User: The target is a tyrosine specific protein phosphatases domain-containing protein from Chloroflexota.

Target sequence: MVEPRATRLLLPQLPRVTTELWMGGASAALGEPLRPSDLAGAWVVDCAGDMPPAYRAAAGLWLERVFADVEEPPPTYPRLAALARSLAHCLARTGARRDGWEHPHEPPPRLYVLCAAGLNRSGLVTGRILRELGLSGEETLAVIARHRPGALNNLTFARLVCA

Starting nanobody, numbered sequentially like the target: QVKLEESGGGLVQAGRSLRLSCAASEHTDRIWEMGWFRQAPGKERESVAVILLALGVTSYADSVKGRFTISRDNAKKTLYLQMNSLKPEDTAVYYCAARYYDPGVPPSWGQGTQVTVSS

Backbone model:
Amino acid sequence: MVEPRATRLLLPQLPRVTTELWMGGASAALGEPLRPSDLAGAWVVDCAGDMPPAYRAAAGLWLERVFADVEEPPPTYPRLAALARSLAHCLARTGARRDGWEHPHEPPPRLYVLCAAGLNRSGLVTGRILRELGLSGEETLAVIARHRPGALNNLTFARLVCA
Amino acid sequence: QVKLEESGGGLVQAGRSLRLSCAASEHTDRIWEMGWFRQAPGKERESVAVILLALGVTSYADSVKGRFTISRDNAKKTLYLQMNSLKPEDTAVYYCAARYYDPGVPPSWGQGTQVTVSS
């Protein structure tokens, strides 16, 4: 039985982001084995819909956003981009109190972006999160490739990350 | 800049239900969070329920957990608050509000709708 795996992306250029950002997949070859207990309190973006049920039950928040790994922009790309922006906003802790808002949202300790192989679908969403956090397209591709060699080999997705 | 219009308030007996609606004047990708707030006479305005629109993540005040549910109809651009098992302590003016991604933009507020719960 193949265990899910994920890799932590190290982001020293984003010192205000205290959330650990992880990228991986349910049948990924790369990364550390991921156990359900690792997801306690974590937020998960599930891009492939193939995670075992015990992982979903263990997570603090499960965001299912399934789309195909094909050389076309996802039909749901505007929703994926909006998701990435909202997650980035949470991670940047831009929820500082404003007049009339007394419930600041706390960022999660960990955010996992998962698909099947942990290369393309998770790379697109992770890449857009990093762009919203202020990395350039080049920096984003470099960070992802350094931690997960072969990620974003889908050139359409790579272009969407850089756009 | 979005205009928010609440509806659905009224007088209701304790133990009964109401559903509040908040219509937004336009579709905008600039809204990060929406919520319901309330203000009882002589008290400060308090958060009741909030939702992060793109994520669907919700948060509730302890006093309403399990009784109130915030939701959004994406097609209608309408925010709802389902209020079950109402108590006299829930009596207040209820406001819909929207907070934007840009922290320099102040939140938008509706004019409010009165909810009165009789014992």
């Amino acid at each position: 039985m193949v265990e899910p795996r994920a890799t932590r992306l190290l982001l020293p250029q984003l010192p205000r982001v205290t959330t650990e950002l992880w990228m991986g997949g349910a049948s990924a070859a790369l990364g550390e084995p991921l156990r359900p207990s690792d997801l306690a309190g974590a937020w998960v973006v599930d891009c492939a819909g193939d995670m075992p049920p015990a992982y979903r039950a263990a997570a603090g928040l499960w965001l299912e956003r399934v789309f195909a790994d094909v050389e076309e922009p996802p039909p749901t790309y505007p929703r994926l981009a909006a998701l990435a922006r909202s997650l980035a906003h949470c991670l940047a802790r831009t929820g500082a109190r404003r007049d009339g808002w007394e419930h600041p949202h706390e960022p999660p300790p960990r955010l996992y972006v998962l698909c099947a192989a942990g290369l393309n679908r998770s790379g697109l969403v992770t890449g857009r999160i990093l762009r919203e956090l202020g990395l350039s397209g080049e920096e984003t591709l470099a960070v992802i490739a350094r931690h997960r060699p072969g990620a974003l080999n889908n050139l359409t997705f790579a272009r969407l990350v850089c756009a | 800049q979005v205009k928010l219009e609440e509806s659905g308030g009224g007088l209701v007996q304790a133990g009964r239900s109401l559903r509040l609606s908040c219509a937004a004047s336009e579709h905008t990708d600039r809204i990060w969070e929406m919520g319901w707030f309330r203000q009882a006479p002589g008290k400060e305005r308090e958060s009741v329920a909030v939702i992060l629109l793109a994520l669907g993540v919700t948060s509730y005040a302890d006093s309403v957990k399990g009784r109130f549910t915030i939701s959004r109809d994406n097609a209608k651009k309408t925010l709802y608050l389902q209020m079950n098992s109402l108590k006299p302590e829930d009596t207040a003016v209820y406001y819909c509000a929207a907070r934007y991604y840009d922290p320099g933009v102040p939140p938008s507020w509706g004019q409010g709708t009165q909810v009165t719960v009789s014992s």

Advisor: All structures and effects here are computed predictions, with no binding measurements behind them.

User: Is it true that mutating binder Asp29 to Leu and Ala54 to His would leave binding unaffected?

Advisor: No, predicted binding drops sharply. Originally, their backbones hydrogen-bond to target Arg85 and Arg65 respectively, and Ala54 touches target Ala82. The variant cannot be placed reliably, so its contacts offer no explanation.

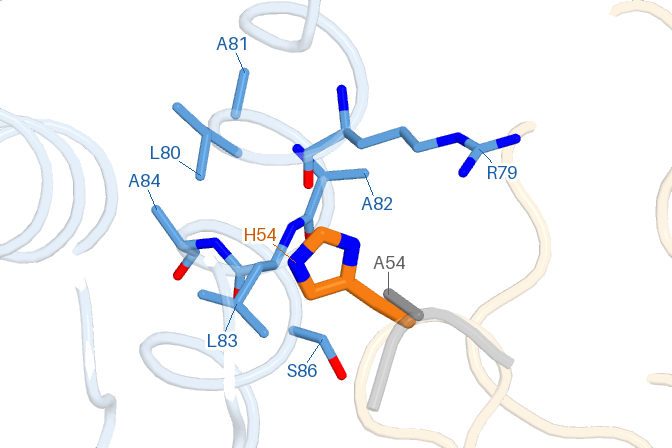
Ala54 to His, overlaid on the parent's pose near target Ala82 and Leu83, with the old side chain gray, the new orange and target residues blue. Only one of the repeated predictions is pictured each time, with dashes for its possible hydrogen bonds; the text goes by what most predictions agree on, which may be fewer bonds.

User: True or false: Asp29 to Leu, Trp32 to Leu and Tyr101 to Phe make a weaker binder.

Advisor: True, it is predicted to weaken. In CDR1, Leu29 has no lasting contact, and Leu32 still touches target Ser86 but loses tryptophan's hydrogen bond and its reach to His89 and Gly95. In CDR3, Phe101 stays against target Arg85, trading Ser86 and His89 for Ala82.

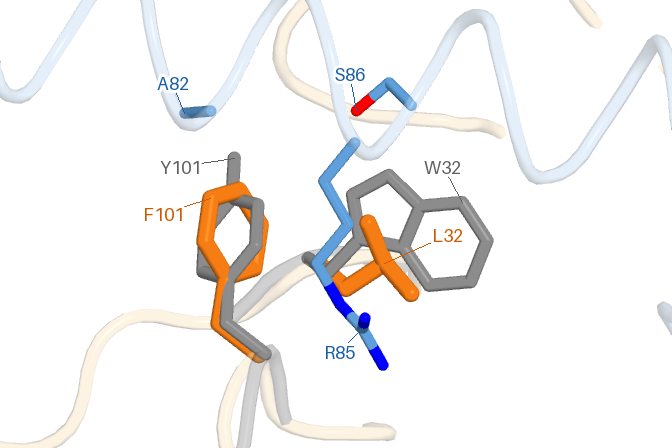
Tyr101 to Phe and Trp32 to Leu near target Ala82, Arg85 and Ser86, with the parent overlaid on the new pose.

User: How would you describe the impact of Arg99 to Met with Pro103 to Val?

Advisor: Strongly negative, the model suggests. In CDR3, Arg99 lies against target Arg98 and Trp101, while Pro103's backbone bonds to that same Arg98. No dependable pose emerges afterward; losing arginine's charge or proline's rigidity could be responsible.

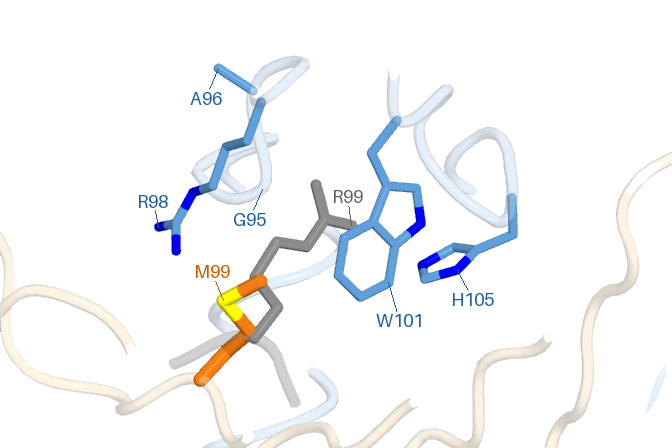
Arg99 to Met near target Arg98 and Trp101.

User: Is binding diminished with Met34 to Gly and Val57 to Phe?

Advisor: Yes, predicted binding is greatly diminished. Binder Met34 only grazes target Trp101, and Val57 in CDR2 meets target Leu61. The variant's placement is uncertain, but glycine might loosen the nanobody's core, or phenylalanine might crowd the interface.

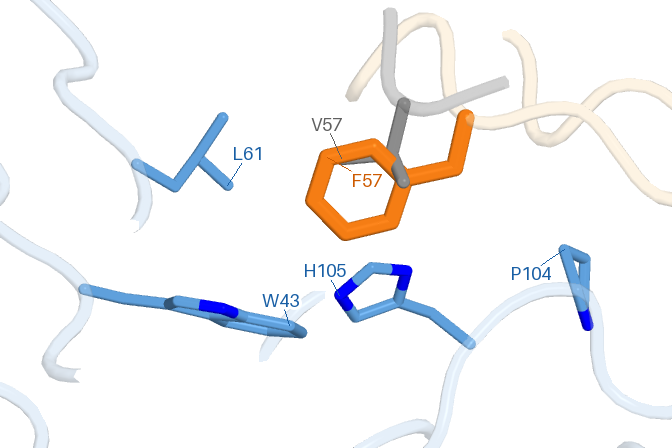
Val57 to Phe near target Trp43 and Leu61.

User: Can I order Leu52 to Glu, Tyr101 to Asp and Pro106 to Asp without worrying about losing binding?

Advisor: No, binding is expected to drop. Glu52 in CDR2 loses target His105, Asp101 merely brushes the target helix that tyrosine covered, and binder position 106 stays disengaged. Binder Trp32 also releases target Ser86. Carboxylates, being costly to bury, may suit this surface poorly.

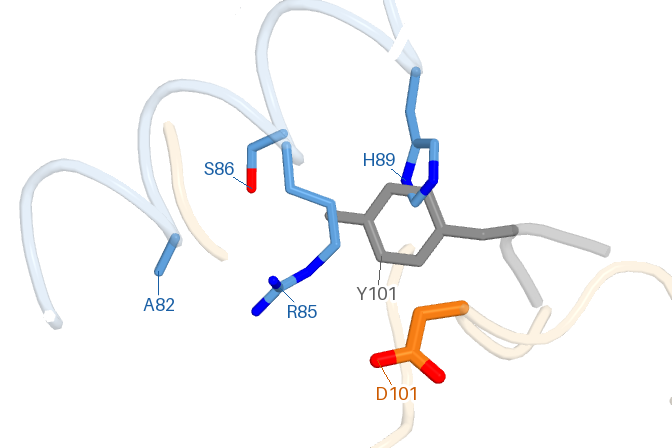
Tyr101 to Asp near target Arg85, Ser86 and His89.

User: What happens with Trp32 to Tyr, Val57 to Leu and Arg99 to Met?

Advisor: Predicted binding goes down. Tyr32 loses the hydrogen bond to target Ser86, Leu57 exchanges target Leu61 for Trp43 and His105, and Met99 keeps target Trp101 but not Arg98. Binder Leu55 also leaves target Leu83, so looser helix packing may contribute.

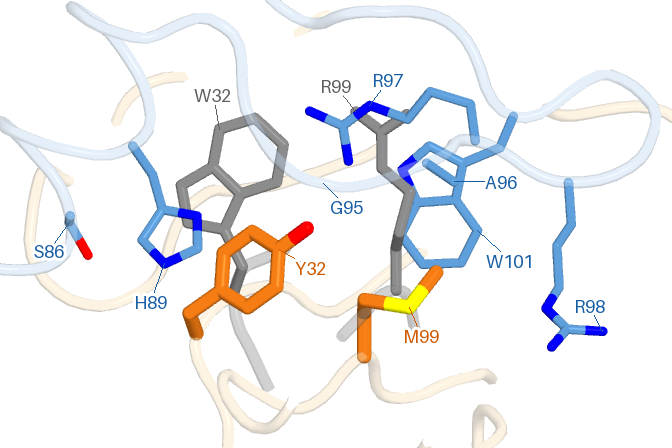
Trp32 to Tyr and Arg99 to Met near target Ser86, Arg98 and Trp101.

User: Would just Trp32 to Leu and Tyr101 to Phe leave binding unaffected?

Advisor: No, predicted binding rises, and this becomes the parent sequence. Leu32 rests against target Ser86 and His89 without tryptophan's hydrogen bond, and Phe101 against target Ala82 and Arg85. Smaller, nonpolar side chains may fit this helix better. The second variant differs only by Asp29 to Leu, so that mutation is unfavorable in this background.

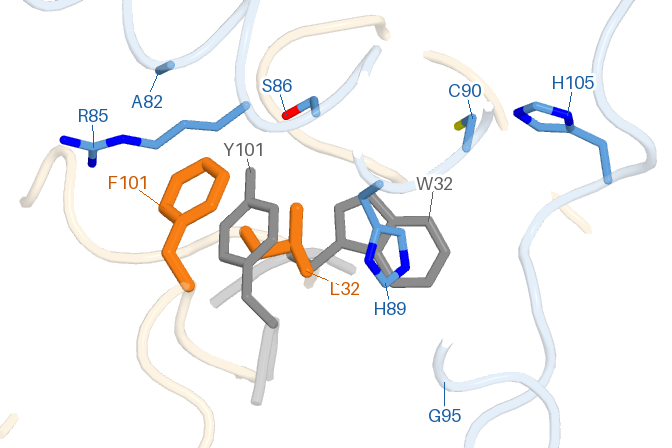
Trp32 to Leu and Tyr101 to Phe near target Ala82, Arg85, Ser86 and His89.

User: True or false: Leu32 to Asn, Arg99 to Ile and Phe101 to Tyr weaken binding.

Advisor: True, modelled binding weakens. Asn32 hydrogen-bonds to target Ser86 but gives up leucine's packing. Ile99 touches target Arg98 as well as Trp101, and Tyr101 keeps target Ala82 and bonds to Arg85 through backbone. The added bonds apparently fail to offset lost packing, including that of binder Val50 and Ser59 on target Pro104.

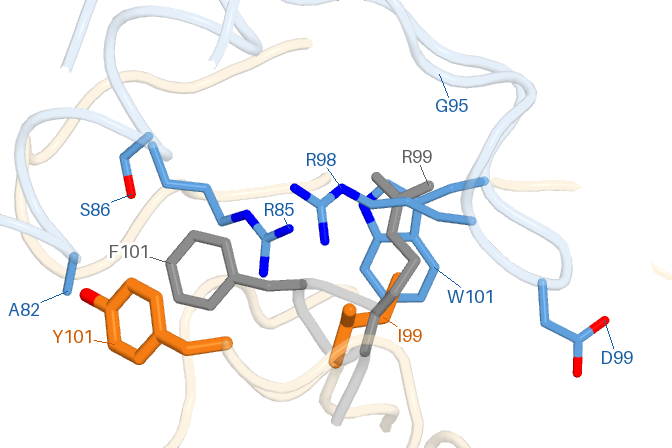
Phe101 to Tyr and Arg99 to Ile near target Ala82, Arg85 and Trp101.

User: How would you describe the impact of Asp29 to Phe with Leu32 to Thr?

Advisor: Very negative, by prediction. Phe29 settles against target Pro78 and Arg79, where aspartate made little contact, but Thr32 loses the snug fit with target Ser86 and His89. Binder Arg99 gains bonds to the target backbone, yet as with asparagine, a polar residue at binder position 32 may cost more.

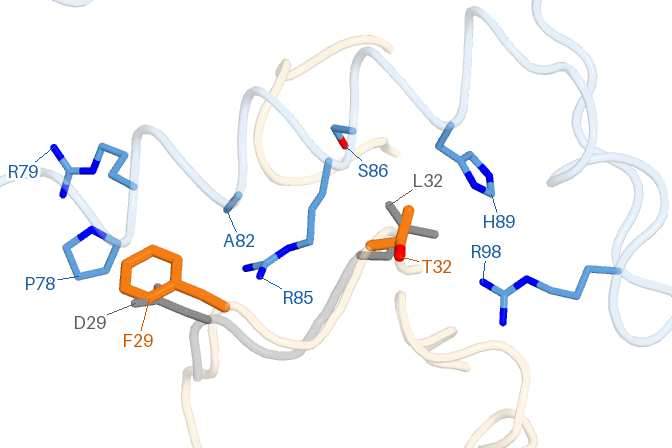
Asp29 to Phe and Leu32 to Thr near target Pro78, Arg79 and Ser86.

User: Is binding diminished with Asp29 to Leu, Val57 to Ile and Ser59 to Tyr?

Advisor: No, it is predicted to be enhanced, and all three join the parent sequence. Leu29 now reaches target Pro78 and Arg79. Ile57 keeps target Trp43 and swaps His105 for Leu61, a plausible hydrophobic match. Tyr59 replaces serine's contacts at target Pro104 with packing against His103 and His105, hydrogen-bonding to the latter. Binder Arg99 also gains a salt bridge to target Asp99. No single mutation can take the credit.

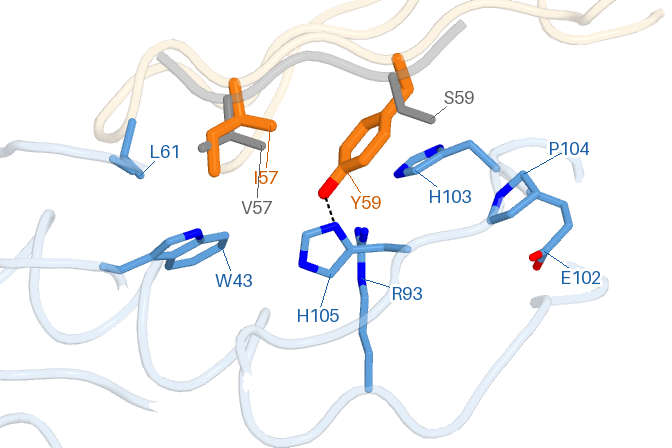
Ser59 to Tyr and Val57 to Ile near target Trp43, Leu61, His103 and His105.

User: Can I safely order Leu55 to Ile, Tyr59 to Met and Arg99 to Tyr?

Advisor: No, expected binding falls steeply. In the parent sequence, Leu55 nestles among target Leu83, Ser86 and Leu87. Reshaping it while removing tyrosine's hydrogen bond and arginine's salt bridge may disturb several anchors, though there is no trustworthy pose to inspect.

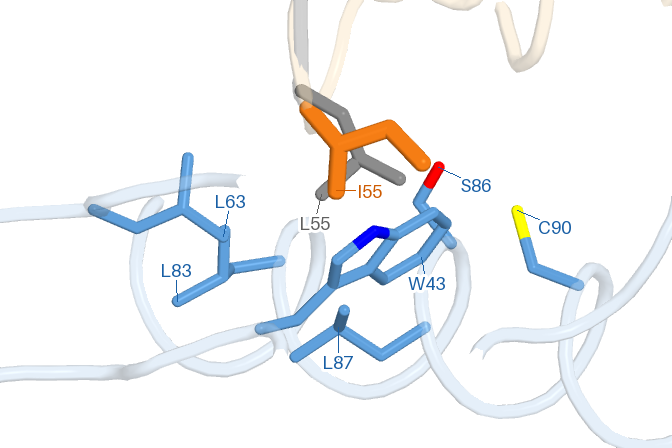
Leu55 to Ile, overlaid on the parent's pose near target Leu83, Ser86 and Leu87.

User: What happens with Ala54 to Met and Arg99 to Gln?

Advisor: Computed binding goes far down. Ala54 has a backbone bond to target Arg65, which methionine could in principle keep, whereas neutral glutamine cannot form the salt bridge to target Asp99. That suggests a cause, but the variant's pose is unresolved.

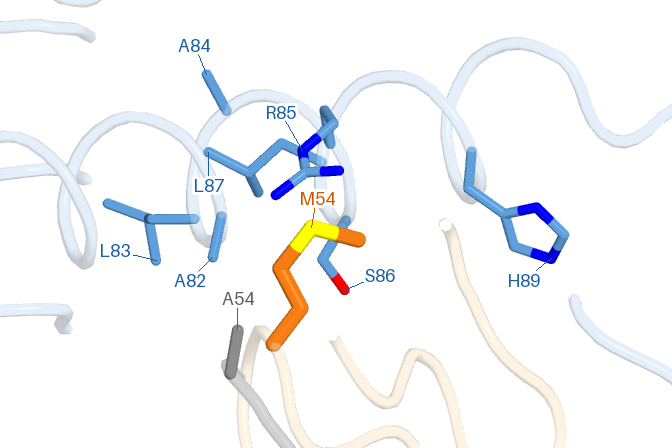
Ala54 to Met, overlaid on the parent's pose near target Ala82, Leu83 and Ser86.

User: Is it true that Leu52 to Met and Ala54 to Phe would leave binding unaffected?

Advisor: No, predicted binding rises, and both enter the parent sequence. Met52 sits against target Cys90, which leucine only skimmed. Phe54 keeps the backbone bond to target Arg65 and adds contact with Ala82. Together they may fill spare room along the helix.

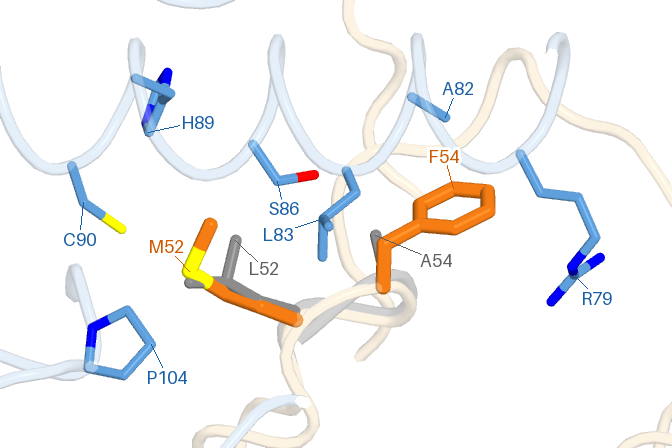
Ala54 to Phe and Leu52 to Met near target Ala82 and Cys90.

User: True or false: Leu29 to Phe, Phe54 to Leu and Ile57 to Val make a weaker binder.

Advisor: True, much weaker in the model. Phe29 and Leu54 keep their predecessors' contacts, Leu54 even adding target Leu83, while Val57 loses target Leu61. These modest shifts do not explain so large a drop.

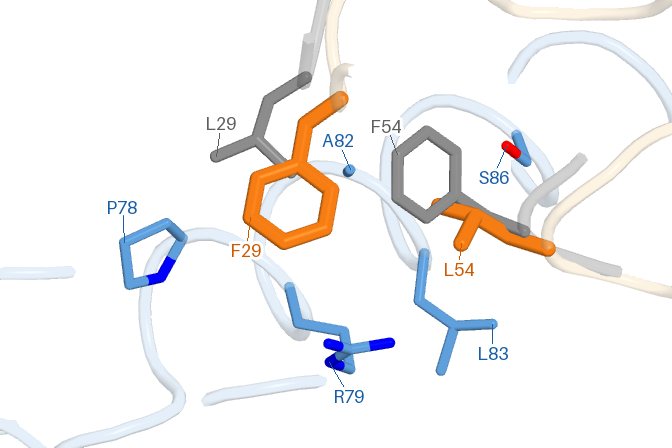
Phe54 to Leu and Leu29 to Phe near target Pro78, Arg79, Ala82 and Leu83.

User: How would you describe the impact of Leu29 to Ser with Gly35 to Asn?

Advisor: Severely negative, as computed. Ser29 abandons target Pro78 and Arg79 for a backbone bond to Arg85. Asn35 presses closer to target Trp101 than glycine did, while binder Glu33 and Val50 lose that ring, suggesting crowding. Binder Leu32 also loses target Ser86.

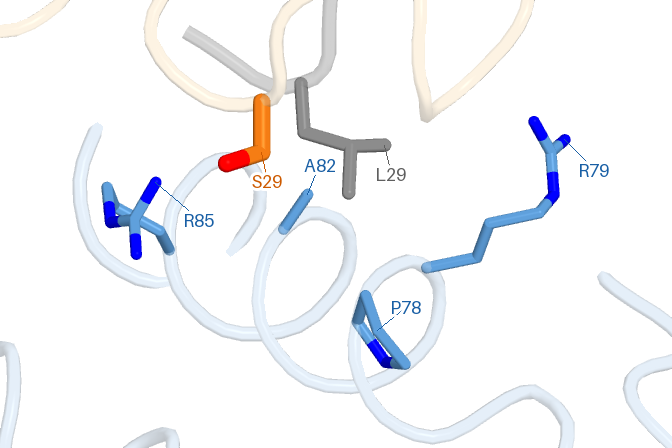
Leu29 to Ser near target Pro78, Arg79 and Arg85.

User: Which design is best overall, and what does this target want?

Advisor: The best carries Asp29 to Leu, Trp32 to Leu, Leu52 to Met, Ala54 to Phe, Val57 to Ile, Ser59 to Tyr and Tyr101 to Phe. It is predicted to bind far better than the start, with a confidently modelled interface.

Its sequence: QVKLEESGGGLVQAGRSLRLSCAASEHTLRILEMGWFRQAPGKERESVAVIMLFLGITYYADSVKGRFTISRDNAKKTLYLQMNSLKPEDTAVYYCAARYFDPGVPPSWGQGTQVTVSS

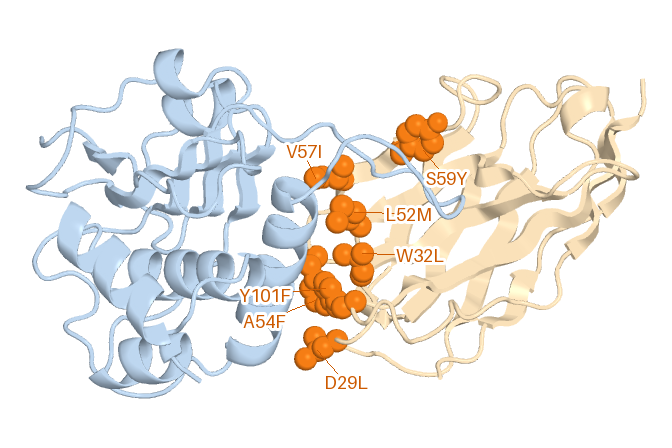
The final complex, with the target pale blue, the binder pale orange and mutated side chains as orange spheres.

Along the target helix from Pro78 to Cys90, the predictions favor nonpolar binder residues: Leu32, Met52, Phe54, Leu55, Phe101 and, depending on background, Leu29. They also favor hydrophobic Ile57 against target Trp43 and Leu61, and aromatic Tyr59 by the target loop, where it ends up against Pro104. Target Trp101 is cradled by binder Glu33, Phe37, Val50, Ala97 and Arg99, whose positive charge pairs with target Asp99.

The predictions argue against replacing binder Arg99, enlarging Gly35, or placing small polar residues at 32, acids at 52 and 101, or phenylalanine at 29. Because the mutations come in groups, these preferences remain inferences.